The target is acyl-CoA thioesterase from a Gemmatimonadota bacterium.

Target sequence: MGVAYHTHYLVWCEVARTDHMRRRGVTYRELEGQGLRLAVVEASVRYRQPARYDDLLSVRCWVREVASRRVVFGYAIDRPADGTLLATAQTALIALDGGHHMSSIPDVVRSRLGAVPDPVRL

Starting nanobody, numbered sequentially along the chain: QVQLVESVGGLVQPGDSLRLSCAASGPIFSNFPAAWFRQVPGKEREFVSHINYDGSTNYADSVEGRFTISRDSAKRTVYLQMNTLAPEDTAAYYCAAATFFAISSPEDWVRISWGQGTLVTVSS

The two are predicted to dock like this:
Amino acid sequence: MGVAYHTHYLVWCEVARTDHMRRRGVTYRELEGQGLRLAVVEASVRYRQPARYDDLLSVRCWVREVASRRVVFGYAIDRPADGTLLATAQTALIALDGGHHMSSIPDVVRSRLGAVPDPVRL
Amino acid sequence: QVQLVESVGGLVQPGDSLRLSCAASGPIFSNFPAAWFRQVPGKEREFVSHINYDGSTNYADSVEGRFTISRDSAKRTVYLQMNTLAPEDTAAYYCAAATFFAISSPEDWVRISWGQGTLVTVSS
């Protein structure tokens, strides 16, 4: 019985987060060109239902919180075949400069990431 | 609809190199995010490496410096170059790929498809 647990969900959360930001004009390459990097400082996953490794999965991503130095993303992992919510997750990211010190996220970048109420309970 | 076909793996000696490929067909972007996982029978499937749409990469600690993930976007193919193979690298290797869907809301989502797996055996 192949039961999928936490570690590969976070890989797919990162993929979904990166796409979410790209669609809003925020890319890691552009931030890096400004001497900034976003780093994950917290990550959590809540498992709701078991899943198989070969299940087709959907990962939804939204912004929960945007602050001057911190962005929090929420995720829902679903099985689209039957609509089952398999897991929820969140990640918190901070901006770091070239010396690995916490820095402010540029105002224009923060304005592109719109925080919304959670569509599902995390 | 997205289908992933891994190359044939192989039987190799410790210290050898092997390159796996994963060709994607169907409705998928040329710069699709992809990942490699591996599984030893009786154990959980573990992360090996991934490559994102922008070309950025990450590796599991156990393979960093030895394995390299890359993508040929024109061929919609992802590769895993495995150098300095050791018996502990013996596993079934699976590729996975993400496709993106636009929705008219503040949420975005991706769909994950898996290949069938290919066996790599490193023996003495």

Every structure and change in binding described here is computed, not measured.

## Step 1: N52->W and V110->L

The binder's N52, in CDR2, hydrogen-bonds to target T18. Its V110, in CDR3, rests against target A16 and V59 and pairs backbones with V59. As far as predicted binding goes, the double swap is detrimental, and the starting sequence remains the working design. The variant cannot be placed reliably, so neither swap can be singled out.

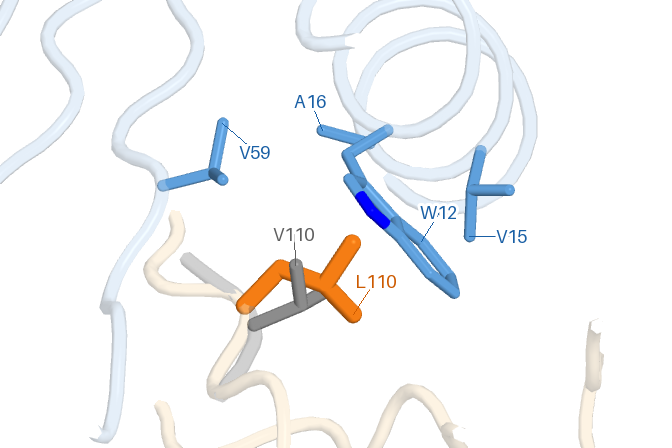
V110->L beside target W12, V15, A16 and V59, with the old side chain gray, the new one orange and target residues blue. Here and below, any dashes link polar atoms that lie close in one sampled model; the text follows the consensus of the predictions, so the two can differ.

## Step 2: V110->I

This swap changes only the binder's V110, between the target's helical A16 and strand residue V59. Under V110->I, predicted affinity goes up, and the variant becomes the working design. Isoleucine keeps valine's contacts and also reaches target V15. Its extra carbon probably fills hydrophobic space, while its beta-branching suits the strand pairing.

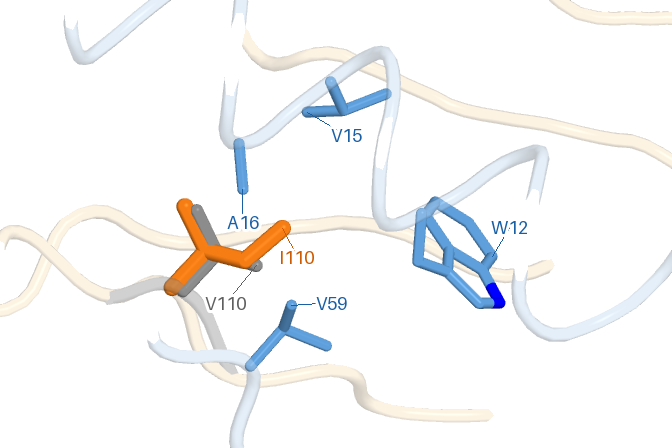
V110->I beside target W12, V15, A16 and V59.

## Step 3: N52->G and P106->D

The binder's N52 touches target T18, while P106 in CDR3 touches target V116 and bonds through its backbone to R24. For this variant, we'd expect weaker binding than the working design's, so it is dropped. Glycine loses T18. Aspartate keeps V116, but the R24 bond passes to binder S105, and binder E107 loses its salt bridge to target R60. Either lost packing or a looser loop could be responsible.

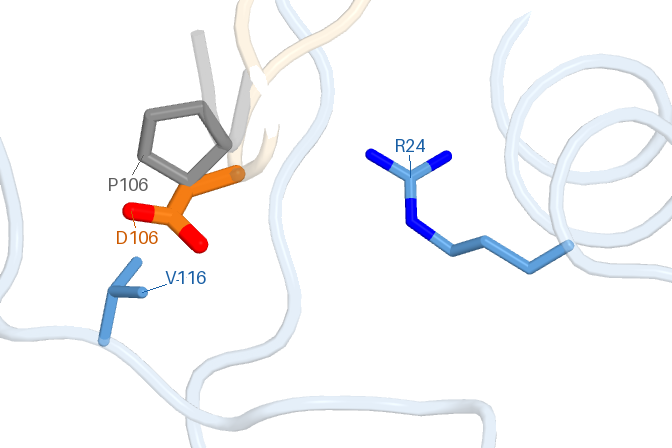
P106->D beside target R24 and V116.

## Step 4: I110->G

The swap removes the binder side chain lodged among target V15, A16 and V59. What I110->G produces is much weaker predicted binding, and isoleucine stays. No dependable pose emerges, but glycine plausibly leaves a cavity and slackens the backbone that pairs with the target strand.

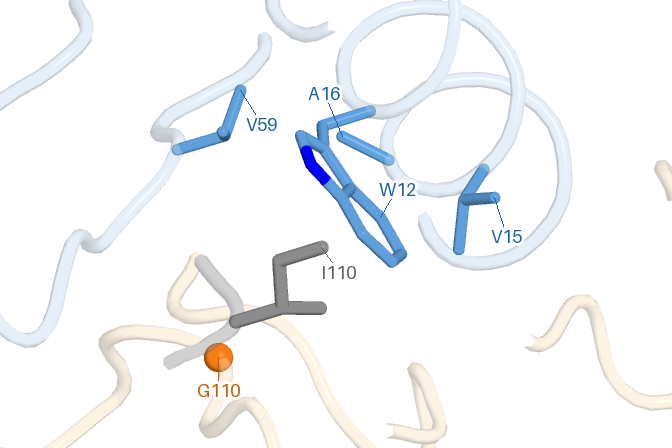
I110->G beside target W12, V15, A16 and V59.

## Step 5: D108->Q

In CDR3, D108 forms salt bridges with target R23 and R24, hydrogen-bonds to H20 and pairs backbones with C61. For binding, D108->Q is predicted to be detrimental, and it is set aside. Glutamine keeps the C61 pairing, touches H20 and R23 and bonds to target D19. That new bond apparently cannot replace the lost charge pairing.

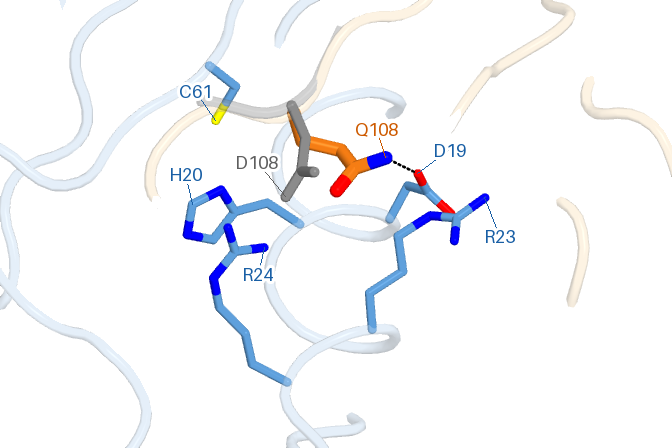
D108->Q beside target D19, H20, R23, R24 and C61.

## Step 6: E107->I

The binder's E107, also in CDR3, makes a salt bridge with target R60 and touches P119. Under E107->I, modelled affinity goes up, and the swap joins the working design. Isoleucine lies against target R60, W62 and P119. Nonpolar packing here seems to outweigh the loss of both that salt bridge and the one from binder D108 to target R23.

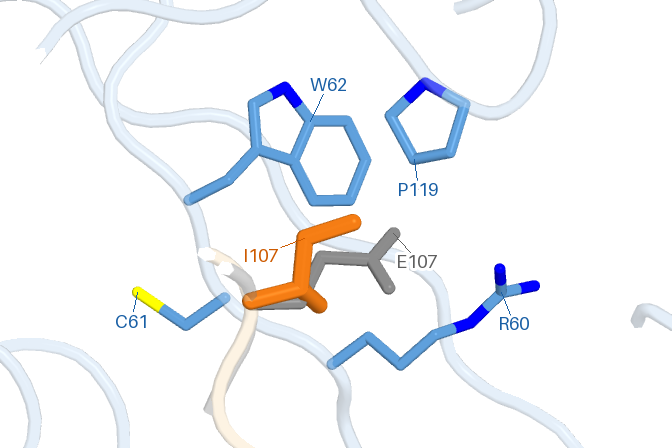
E107->I beside target R60, C61, W62 and P119.

## Step 7: P33->A

In CDR1, P33 leans on target V15. For the P33->A variant, we'd expect binding on par with the working design's, and proline stays. Alanine still meets V15, as binder N52 and Y53 now do, which may make up for the missing ring.

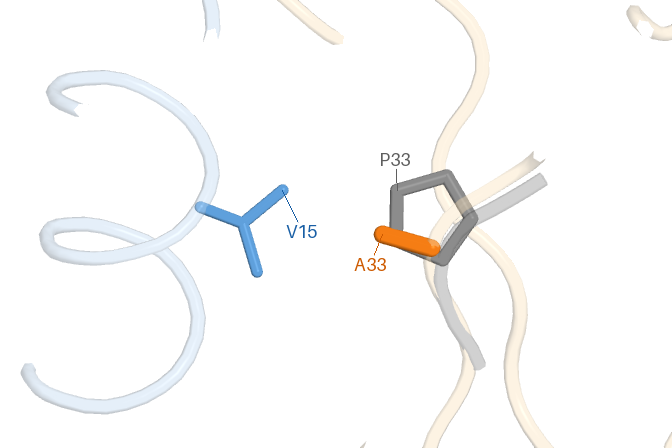
P33->A beside target V15.

## Step 8: R111->Y

The binder's R111 sits between two strand-pairing residues of CDR3 and touches target P80. What R111->Y produces is far weaker computed binding, so it is discarded. The variant has no trustworthy pose to explain why, though a rigid ring may fit poorly beside the paired strands.

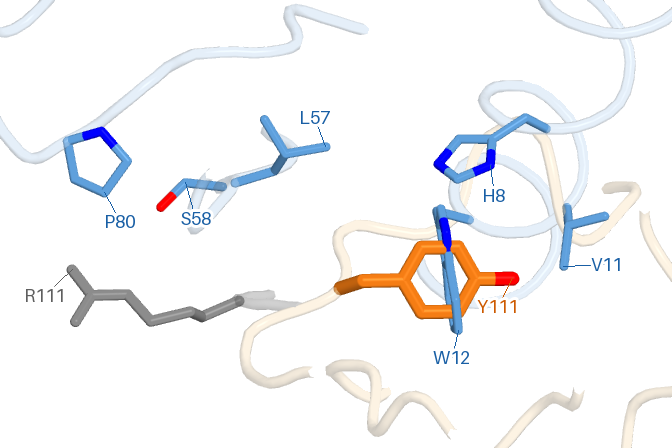
R111->Y, overlaid on the earlier design's pose, with target H8, V11, W12, L57, S58 and P80.

## Step 9: F100->D

In CDR3, F100 rests against target D19. As far as predicted binding goes, F100->D is neutral, and the working design is unchanged. Aspartate makes no lasting target contact, which suggests that the ring's packing contributes little.

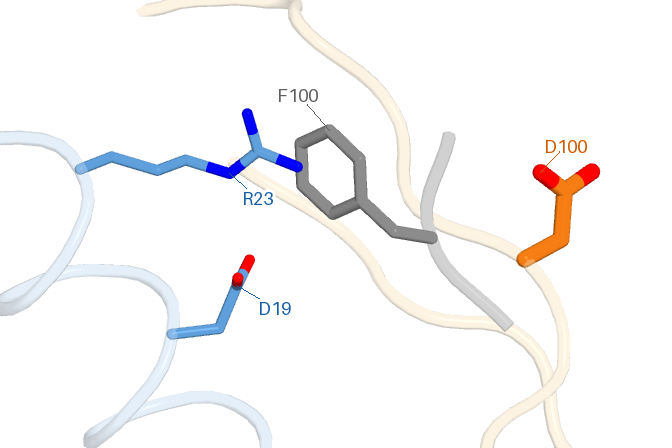
F100->D beside target D19 and R23.

## Step 10: P33->I and I107->W

The binder's P33 touches target V15, and its I107 covers target R60, W62 and P119. Under these swaps, predicted affinity goes down sharply, and neither is kept. Both new residues retain those partners, while binder H50 loses its packing with target V11 and binder D108 its packing with H20. The framework gains some contacts too. Added bulk may strain the fit, but the contacts do not show which swap is responsible.

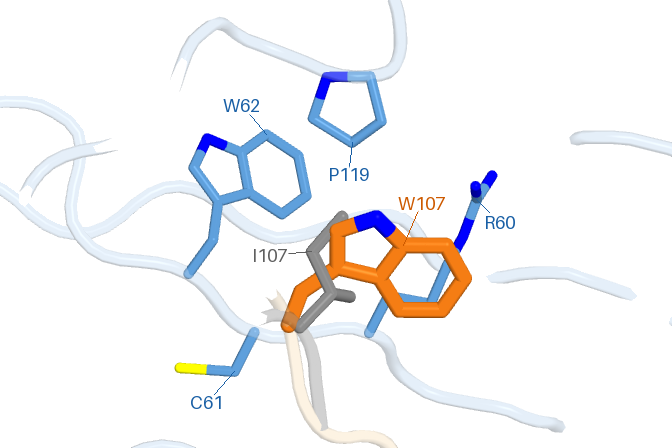
I107->W beside target R60, C61, W62 and P119.

## Step 11: T99->R and R111->Q

Both swaps fall in CDR3, where T99 has no regular target partner and R111 touches target P80. For this variant, we'd expect stronger binding than the working design's, and both are carried forward. R99 also stays clear of the target, Q111 settles against target L56, and the backbone of binder S105 gains a bond to target R24. Glutamine may suit the strand edge, or arginine may help indirectly; their effects cannot be separated.

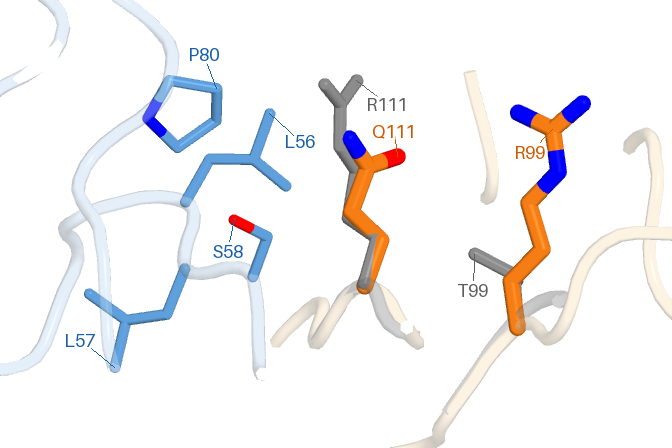
R111->Q and T99->R with target L56, L57, S58 and P80.

## Step 12: P33->A and F101->L

The binder's P33 contacts target V15, and F101 in CDR3 bonds through its backbone to target R23. What the pair produces is essentially unaltered predicted binding, so neither is adopted. Both contacts survive, presumably because alanine still reaches V15 and leucine supports the same backbone path.

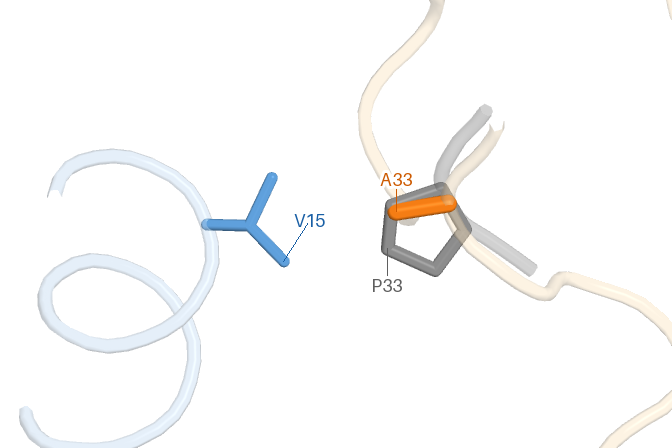
P33->A beside target V15.

## Step 13: D108->L

The binder's D108 now holds target H20 by a hydrogen bond, R24 by a salt bridge and C61 by backbone pairing. For binding, D108->L is predicted to be severely detrimental, and aspartate stays. Leucine keeps the C61 pairing and touches target A16, D19 and H20, but loses the polar side-chain bonds. Binder F101 and S105 also release target R23 and R24, suggesting that the carboxylate helps organize the loop.

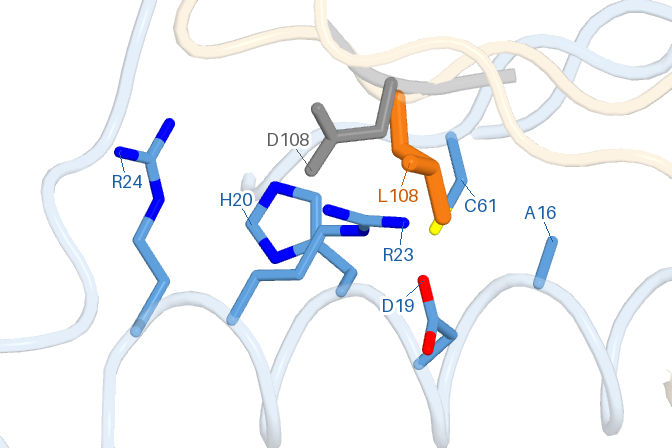
D108->L beside target A16, D19, H20, R23, R24 and C61.

## Step 14: N58->Y

In CDR2, N58 only grazes target E14. Under N58->Y, computed affinity holds steady, and the swap is not retained. Tyrosine finds no consistent partner, and binder N52 loses its bond to target T18, so both interactions appear to be minor.

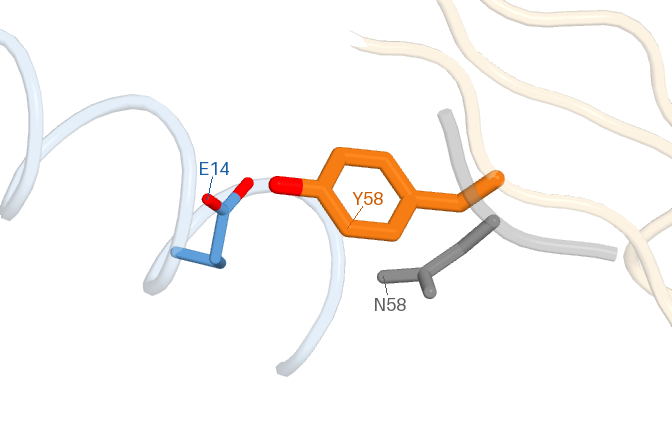
N58->Y beside target E14.

## Step 15: F100->W

The binder's F100 now lies against target D19 and R22. For the F100->W variant, we'd expect binding to match the working design's, and phenylalanine remains. The larger ring meets the same residues and seems to find nothing more to grip.

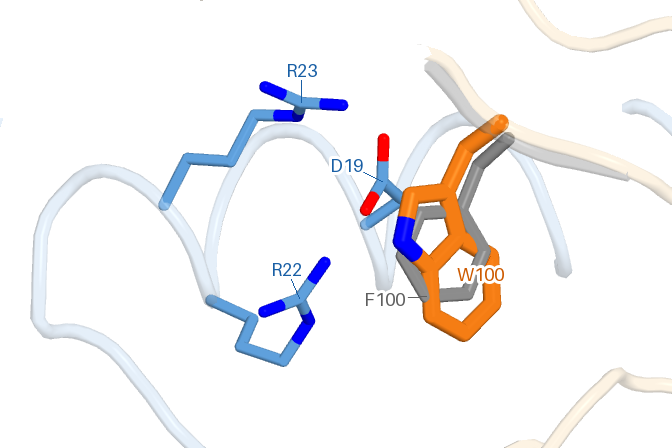
F100->W beside target D19, R22 and R23.

## Step 16: A96->S

At the base of CDR3, A96 touches target W12. What A96->S produces is about the same modelled binding, and the working design stands. Serine preserves the contact, probably because it is nearly as small. Extra packing elsewhere, including binder S104 against target R23, brings no evident benefit.

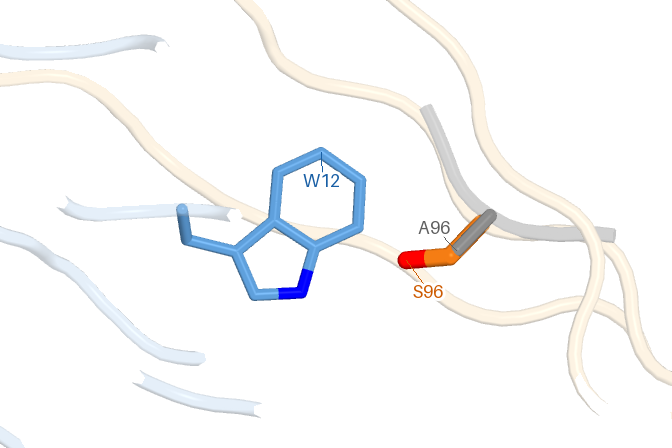
A96->S beside target W12.

## Step 17: S105->Q

In CDR3, the backbone of S105 hydrogen-bonds to target R24. As far as predicted binding goes, S105->Q is neutral, and serine is retained. Glutamine has no persistent target contact, so this bond looks dispensable.

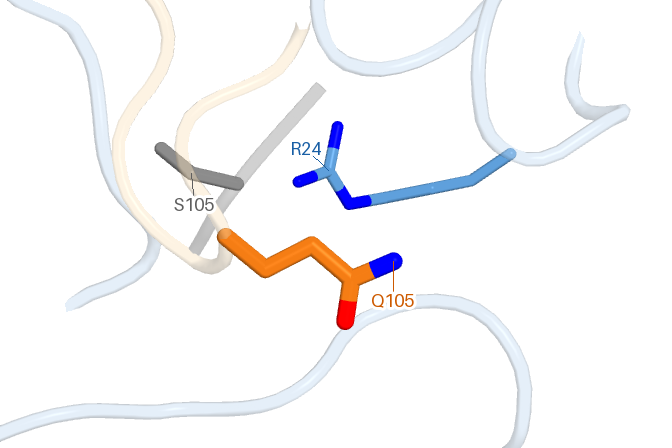
S105->Q beside target R24.

## Step 18: F101->W

The binder's F101 engages target R23 through its backbone. Under F101->W, predicted affinity falls steeply, and the swap is rejected. The binder shifts, tryptophan makes no stable target contact, and binder H50 and N52 lose their packing with target V11 and bond to T18, respectively. Since leucine is tolerated in step 12, the larger ring may disturb the loop's shape.

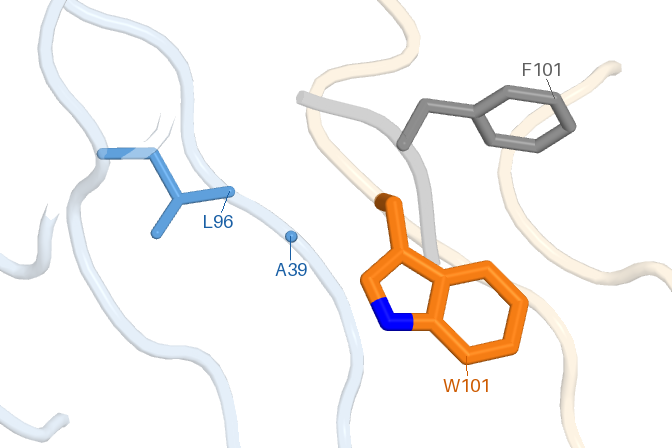
F101->W, with the earlier binder overlaid on the variant's pose, and target A39 and L96.

## The resulting design

The best design comes from step 11 and carries V110->I, E107->I, T99->R and R111->Q. It is predicted to bind far better than the starting nanobody, with a confidently modelled interface.

Final sequence: QVQLVESVGGLVQPGDSLRLSCAASGPIFSNFPAAWFRQVPGKEREFVSHINYDGSTNYADSVEGRFTISRDSAKRTVYLQMNTLAPEDTAAYYCAAARFFAISSPIDWIQISWGQGTLVTVSS

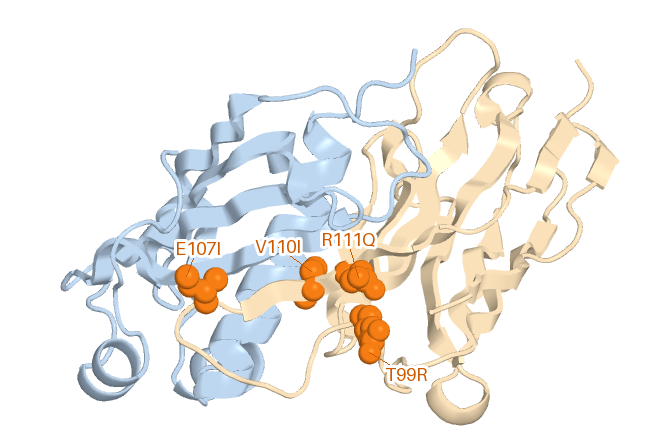
The final complex, with the target pale blue, the binder pale orange and side chains that differ from the start as orange spheres.

The predictions favor a CDR3 that runs along the target's strand, with binder residues 108, 110 and 112 pairing backbones with target C61, V59 and L57. They favor isoleucine at 110 to fill the space between helix and strand, aspartate at 108 facing target H20 and R24, and isoleucine at 107 against target R60, W62 and P119. Glutamine at 111 is favored in combination with arginine at 99. Binder A35, F37, A96 and I112 surround target W12, though their importance is largely untested.

Binder positions 58, 96, 100 and 105 accept the swaps tried without gain, as does 33 with alanine. The predictions argue against removing the charge at 108, stripping the side chain at 110, and placing tyrosine at 111 or tryptophan at 101. They also disfavor enlarging 33 and 107 together, and both paired swaps that replace N52.